Designing a nanobody against a Bacillaceae ferredoxin-type domain

The target is a 2Fe-2S ferredoxin-type domain-containing protein from Bacillaceae: MDQNFTIKVKQEGEVYDIEPVKGKSLLATAFEQEVPLDYKCQKGNCTRCKVELVNGQDIVNKPTPKEHEQIEDQLSDGYRLACQTVPLK

The starting binder is a 119-residue nanobody (VHH): QVQLQESGGGLVQAGGSLRLSCAASGSIDDINHMGWYRQAPGKLRELVAAIFHDGRTYYADSVKGRFTISRDNAKNTVYLQMNSLKAEDTAVYYCNALARVRGKIGHYWGQGTQVTVSS

The predicted pose of the binder on its target:
Amino acid sequence: MDQNFTIKVKQEGEVYDIEPVKGKSLLATAFEQEVPLDYKCQKGNCTRCKVELVNGQDIVNKPTPKEHEQIEDQLSDGYRLACQTVPLK
Amino acid sequence: QVQLQESGGGLVQAGGSLRLSCAASGSIDDINHMGWYRQAPGKLRELVAAIFHDGRTYYADSVKGRFTISRDNAKNTVYLQMNSLKAEDTAVYYCNALARVRGKIGHYWGQGTQVTVSS
């Protein structure tokens, strides 16, 4: 992953760019990069950190059991929980 | 709108302590986290510590074991206890909050308070 590559996420009508860090969740990365993503639990136990992935689906982990539990019907539409979504490359 | 009011900065000898305070005021829907950044002359601003709404904390490696962030929910205030201060801790310290205001999430910043550590 090149340093200028970003994953675009959409939350509540706002689009943000996050520079992915291998092995770190998008939510933790957003916190460190001052991207104002909303969240609450940080543990996959709620849906406040739900985002729509605009790109990067091919470099992140598959949906976690928590994501299946919380947003099963939305996963095929490109939604993920930012606290559960981790770039692998 | 949100206002963050810092206090507690000043001049201190190396090895000493200071306690910074930041009180949040205004019409706030909720606060995701509050924290402290610092910026020394000629350097980039860096995150020092944060406290999340559930009480979990974050610390930069450079301050772990020396600084403690805490919160007083009754006063809507966060504190940064800075112990074992070193010259390299000299900076302007800024309070920051990620908060929802009138339905919109955003970052809010204080004006900054100077901390100077003399040898």

The site runs from the target's helical Phe31 through a loop spanning Glu34 to Lys43, with Glu12 and Arg48 nearby. It mixes nonpolar surface, at Phe31, Pro36 and Tyr39, with charges of both signs, and the nanobody meets it with all three CDRs and part of its framework. Numbering is sequential along each chain, with no antibody scheme applied.

Every structure and binding outcome here comes from computational prediction, not measurement. Each variant is built from and compared with the best design so far, called the parent.

1. F52E changes the binder's Phe52, in CDR2, which rests against the target's Phe31 and Tyr39. The prediction places the variant far below the parent, and the change is dropped. No reliable binding mode emerges. Glutamate probably suits this spot poorly because it removes an aromatic partner for the target's rings and brings a charge that is costly to shield from water.

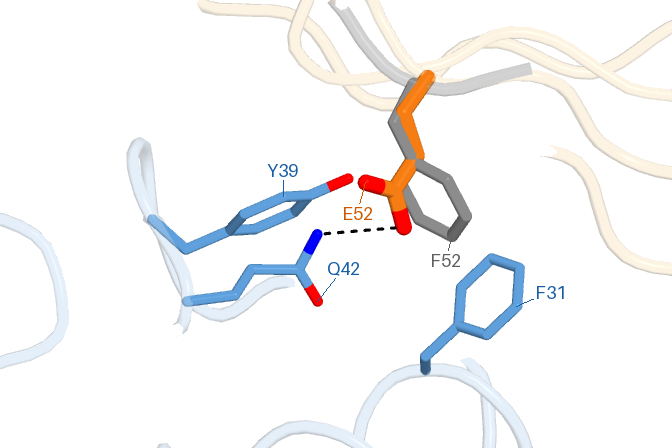
F52E beside target Phe31, Tyr39 and Gln42, with the old side chain gray, the new one orange and the target's residues blue. Each close-up shows one of several predicted models, with close polar atoms joined by dashes; only those that persist from model to model count as bonds in the text.

2. R100S and H107G come together in CDR3. The binder's Arg100 forms salt bridges with target Glu12 and Asp38, though it also lies near the positive Arg48. Its His107 lies against target Glu34 and Pro36 and hydrogen-bonds to the Glu34 backbone. The variant is predicted to be much the weaker binder, so the parent stays. It has no well-defined position on the target. Lost charge pairing, lost packing or a more flexible loop could each be responsible.

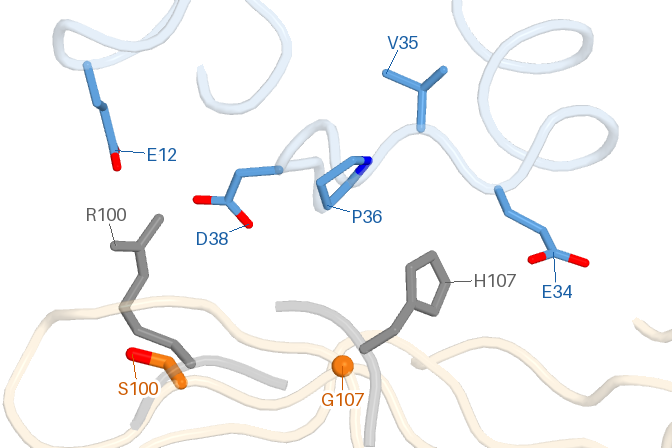
R100S and H107G overlaid on the parent's pose, with target Glu12, Glu34, Pro36 and Asp38.

3. Y58W replaces the binder's Tyr58, a CDR2 residue touching target Phe31. Predicted binding improves, and the variant becomes the parent. Trp58 touches the same phenylalanine, so no new partner explains the gain. The broader indole may simply cover that ring better.

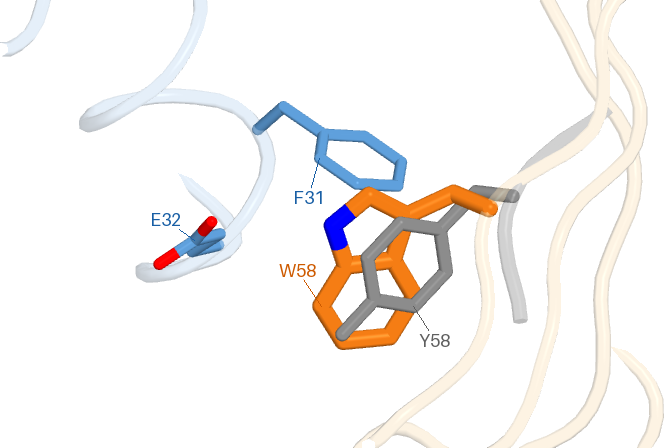
Y58W with target Phe31 and Glu32.

4. A50L enlarges the binder's Ala50, also in CDR2, whose methyl group meets target Phe31. The variant ranks far above the parent in predicted binding and is carried forward. Leu50 still contacts Phe31, and its surroundings adjust. The binder's Tyr37 gains a hydrogen bond to the Phe31 backbone, Leu47 reaches target Glu32, and Phe52 reaches target Gln42, while Trp58 loses its contact with Phe31. Leucine probably fills space that alanine left empty and seats this face of the nanobody more snugly.

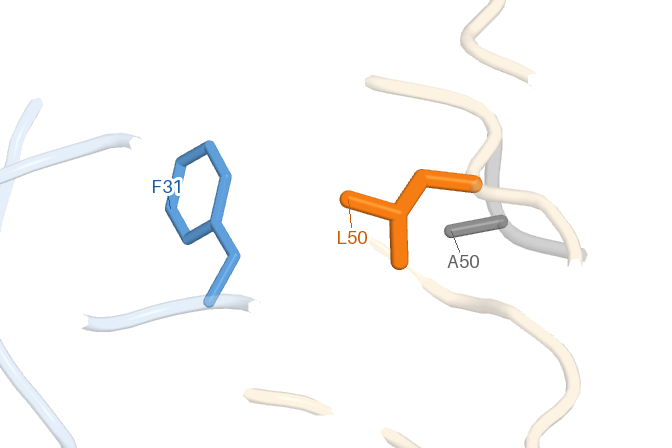
A50L with target Phe31.

5. N32F and F52H alter CDR1 and CDR2. The binder's Asn32 hydrogen-bonds to target Asp38 and to the backbone of Tyr39, is linked to Tyr39 through its own backbone too, and leans against that residue. The binder's Phe52 now touches target Phe31, Tyr39 and Gln42. This variant is expected to bind far more weakly and is set aside. The modelled complex is too uncertain to read. Phenylalanine cannot make the amide's hydrogen bonds, and histidine is smaller and more polar than the ring it replaces, so either could be at fault.

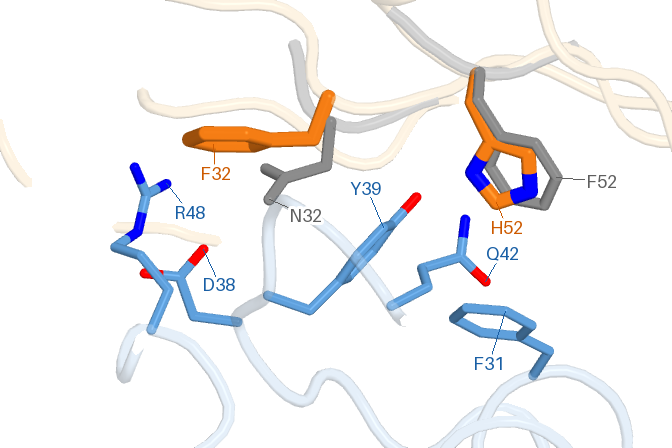
N32F and F52H overlaid on the parent's pose, with target Phe31, Asp38, Tyr39 and Gln42.

6. L50Y and F52Y put tyrosines in place of the binder's Leu50 and Phe52. Both old residues contact target Phe31, and Phe52 also meets Tyr39 and Gln42. Computed binding deteriorates sharply, and neither change is kept. There is no trustworthy arrangement to inspect. A ring at position 50 may crowd the interface, or a hydroxyl at either position may be buried without a partner.

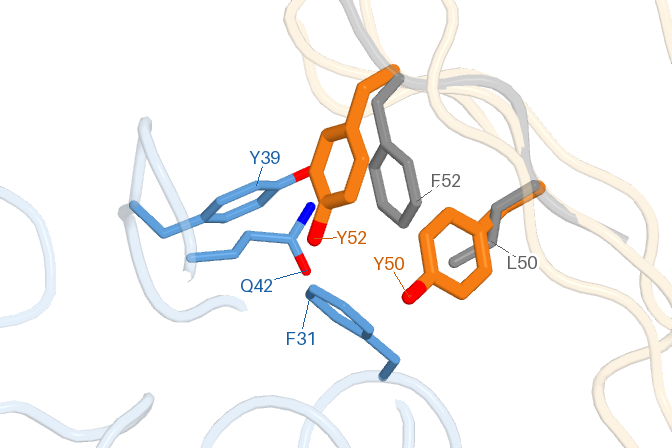
L50Y and F52Y overlaid on the parent's pose, with target Phe31, Tyr39 and Gln42.

7. R56Y changes the binder's Arg56 in CDR2, which hydrogen-bonds to the backbone of target Cys41 and sits near the similarly charged Lys43. The prediction puts the variant well below the parent, which is retained. The nanobody finds no convincing placement, leaving the cause unclear. One possibility is that a broad, rigid ring cannot fit beside this target loop as a flexible chain can.

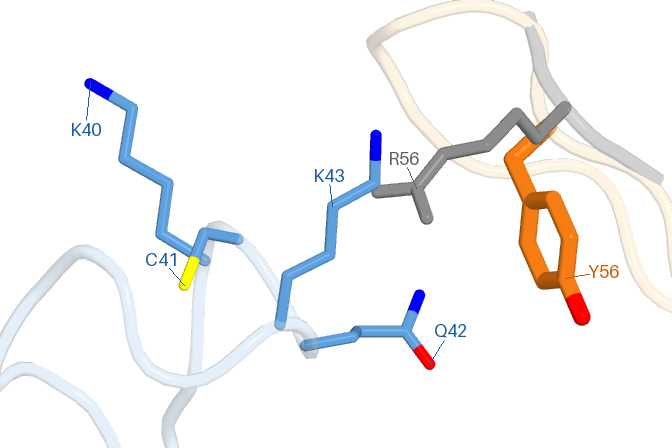
R56Y overlaid on the parent's pose, with target Lys40, Cys41, Gln42 and Lys43.

8. H107L replaces the binder's His107, which contacts target Glu34 and Pro36 and bonds to the Glu34 backbone. The variant is the stronger predicted binder and takes over as parent. Leu107 gives up the hydrogen bond but keeps both packing partners. Nonpolar fit against the proline ring and the glutamate's methylene groups seems to be worth more here than that polar link.

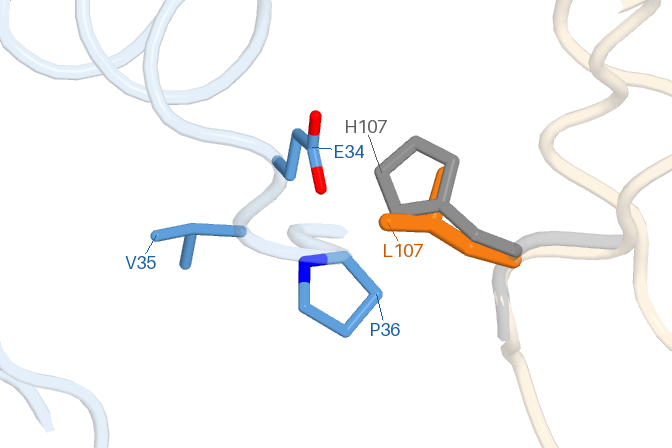
H107L with target Glu34, Val35 and Pro36.

9. R56T returns to the binder's Arg56, still bonded to the target's Cys41 backbone and close to Lys43. Predicted binding is essentially unchanged, and the parent keeps its arginine. Thr56 makes no lasting contact with the target. Losing the hydrogen bond may be offset by relief of the repulsion from Lys43. Since the bond can be spared, the trouble with tyrosine more likely lay in its bulk or shape.

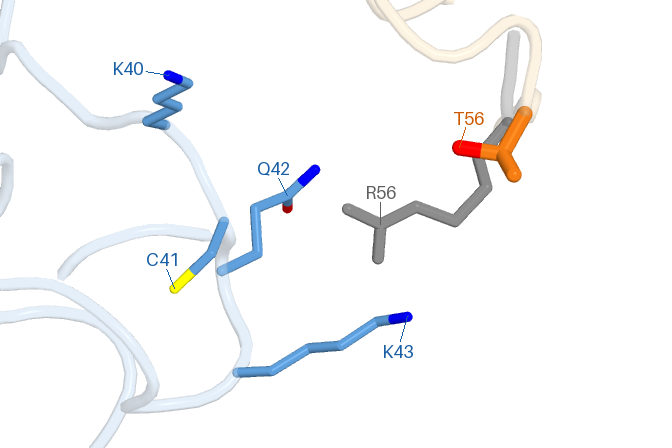
R56T with target Lys40, Cys41, Gln42 and Lys43.

10. L98I swaps the binder's Leu98 in CDR3, which nestles against target Pro36 and Tyr39, for its isomer. The variant falls far below the parent in the prediction and is discarded. Ile98 only grazes target Phe31, Val35, Pro36 and Leu37. Isoleucine is just as hydrophobic but branches nearer the backbone, so it probably cannot put its bulk where leucine does.

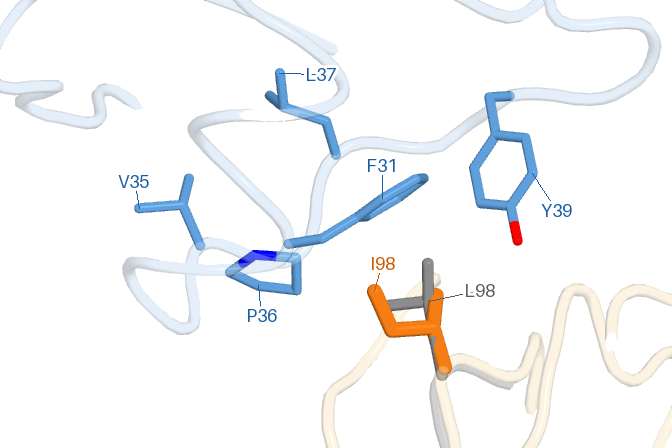
L98I with target Phe31, Val35, Pro36, Leu37 and Tyr39.

11. F52T shrinks the binder's Phe52, the ring contacting target Phe31, Tyr39 and Gln42. The variant is modelled as the weaker binder and is not kept. Thr52 retains only Tyr39. The binder's Arg56 gains a hydrogen bond to the target's Lys40 backbone, but Asn32 loses the bond from its own backbone to Tyr39. Threonine appears too small to span the target's aromatic residues, though the predicted cost is milder than that of a charged glutamate.

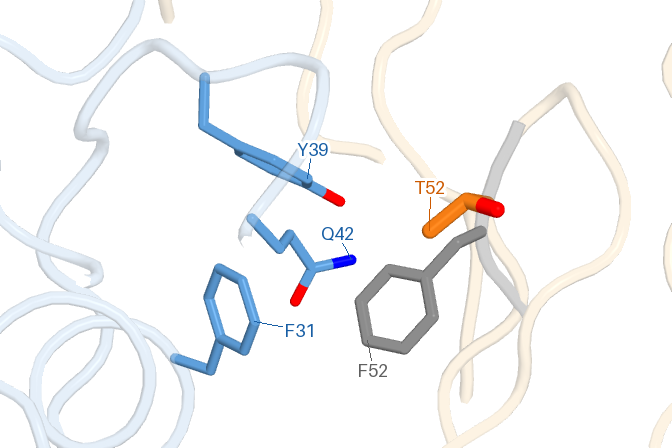
F52T with target Phe31, Tyr39 and Gln42.

12. N32R and L98E introduce opposite charges. The binder's Asn32 hydrogen-bonds with target Asp38 and Tyr39, while its Leu98 lies against target Pro36 and Tyr39. Expected binding deteriorates severely, and the parent stands. No dependable complex is modelled. Arginine may be too long to reproduce asparagine's close bonds, and glutamate puts a charge on nonpolar surface, but the paired changes cannot be judged separately.

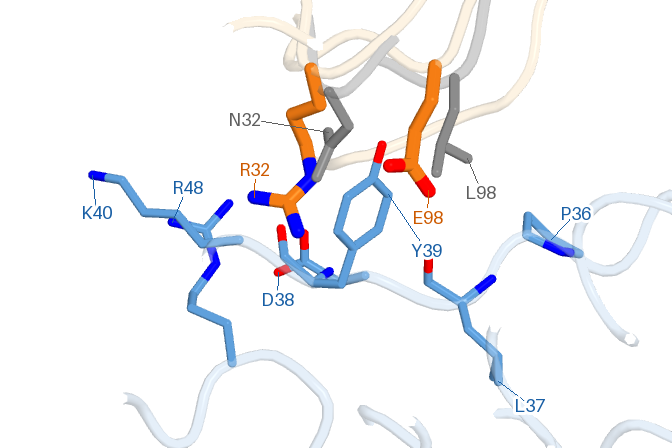
N32R and L98E overlaid on the parent's pose, with target Pro36, Asp38, Tyr39 and Arg48.

13. I105A trims the binder's Ile105 in CDR3, which touches target Asp38. The prediction ranks the variant far beneath the parent, so isoleucine stays. Ala105 still touches Asp38, and the binder even gains packing between Arg100 and target Asp38 and between Lys104 and target Glu14. These contacts do not explain the drop. The larger side chain may bury more surface or help CDR3 hold its shape.

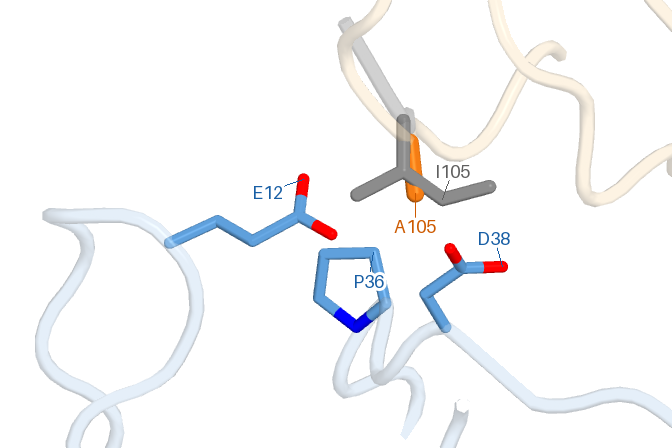
I105A with target Glu12, Pro36 and Asp38.

14. L50M changes the binder's Leu50, which sits against target Phe31. The variant is predicted to bind more weakly, and leucine is retained. Met50 touches the same ring, so the contacts alone give no reason. Leucine's compact, branched shape may fill this space better than a longer, more flexible chain.

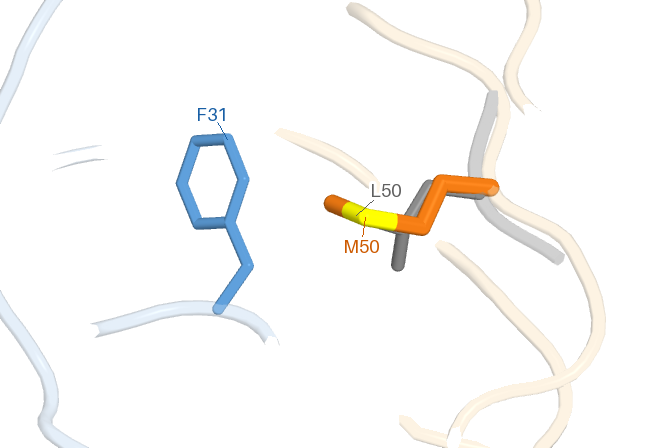
L50M with target Phe31.

15. L98T and G106I both lie in CDR3. The binder's Leu98 contacts target Pro36 and Tyr39, whereas its Gly106 only brushes Pro36. Modelled binding deteriorates greatly, and both changes are dropped. Thr98 hardly reaches Tyr39, and Ile106 has no consistent target partner. The binder's Asn32 loses its hydrogen bonds with target Asp38 and Tyr39. New packing, of binder Arg100 on target Asp38 and Arg48 and of binder Ile105 on target Pro36, evidently does not compensate. Threonine branches early, like the isoleucine tried at 98, but replacing glycine could also distort the loop.

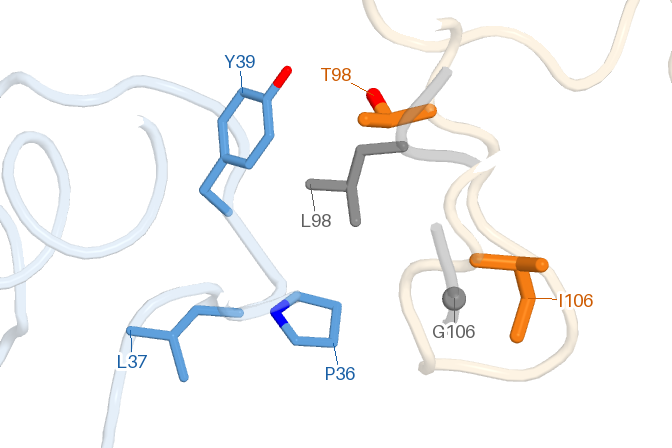
L98T and G106I with target Pro36, Leu37 and Tyr39.

16. D30E and H53W change CDR1 and CDR2. The binder's Asp30 forms a salt bridge with target Arg48, while His53 has no persistent target contact in this parent. The prediction places the variant above the parent, and both changes are kept. Glu30 pairs with target Lys40 as well as Arg48, and Trp53 lies against Lys40 and hydrogen-bonds to its backbone. The longer acid and larger ring plausibly engage that lysine's charged tip and nonpolar stem, though neither change can be credited alone.

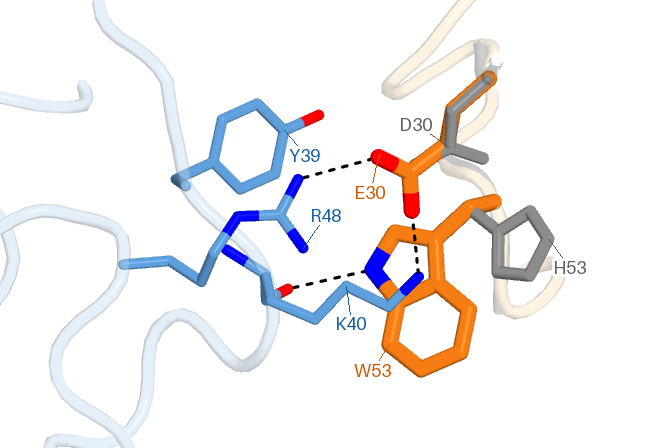
D30E and H53W with target Tyr39, Lys40 and Arg48.

This last variant is the best design overall. It carries D30E, A50L, H53W, Y58W and H107L, and is predicted to bind far better than the start, through a confidently modelled interface.

Its sequence is: QVQLQESGGGLVQAGGSLRLSCAASGSIDEINHMGWYRQAPGKLRELVALIFWDGRTWYADSVKGRFTISRDNAKNTVYLQMNSLKAEDTAVYYCNALARVRGKIGLYWGQGTQVTVSS

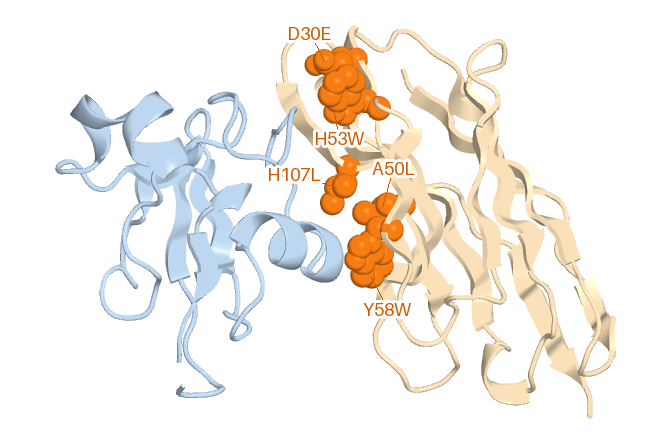
The whole final complex, with the target pale blue, the binder pale orange and the side chains that differ from the start as orange spheres.

The predictions favor a closely fitted nonpolar surface over the target's Phe31, Pro36 and Tyr39. On the binder, that means leucine at 50, phenylalanine at 52, and leucines at 98 and 107, supported by the untested His33 and Leu47. Isoleucine is preferred to alanine at 105. Tryptophan is favored at 58, although its direct contact does not survive into the final design.

Around this core, the modelled interface uses a small amide at binder position 32 to bond with target Asp38 and Tyr39, and an acid at 30 with a tryptophan at 53 to engage the Lys40 and Arg48 region. The binder's Arg45 meets target Glu34, Arg100 meets Glu12 and Asp38, and Lys104 meets Glu14. None of these positions was varied alone, so their individual worth is less certain.

The predictions argue against a charged or small polar residue at 52, early branching at 98, alanine or methionine at 50, and tyrosine at 56, where threonine is tolerated. Near this target's nonpolar core, they favor the right shape over hydrophobicity alone.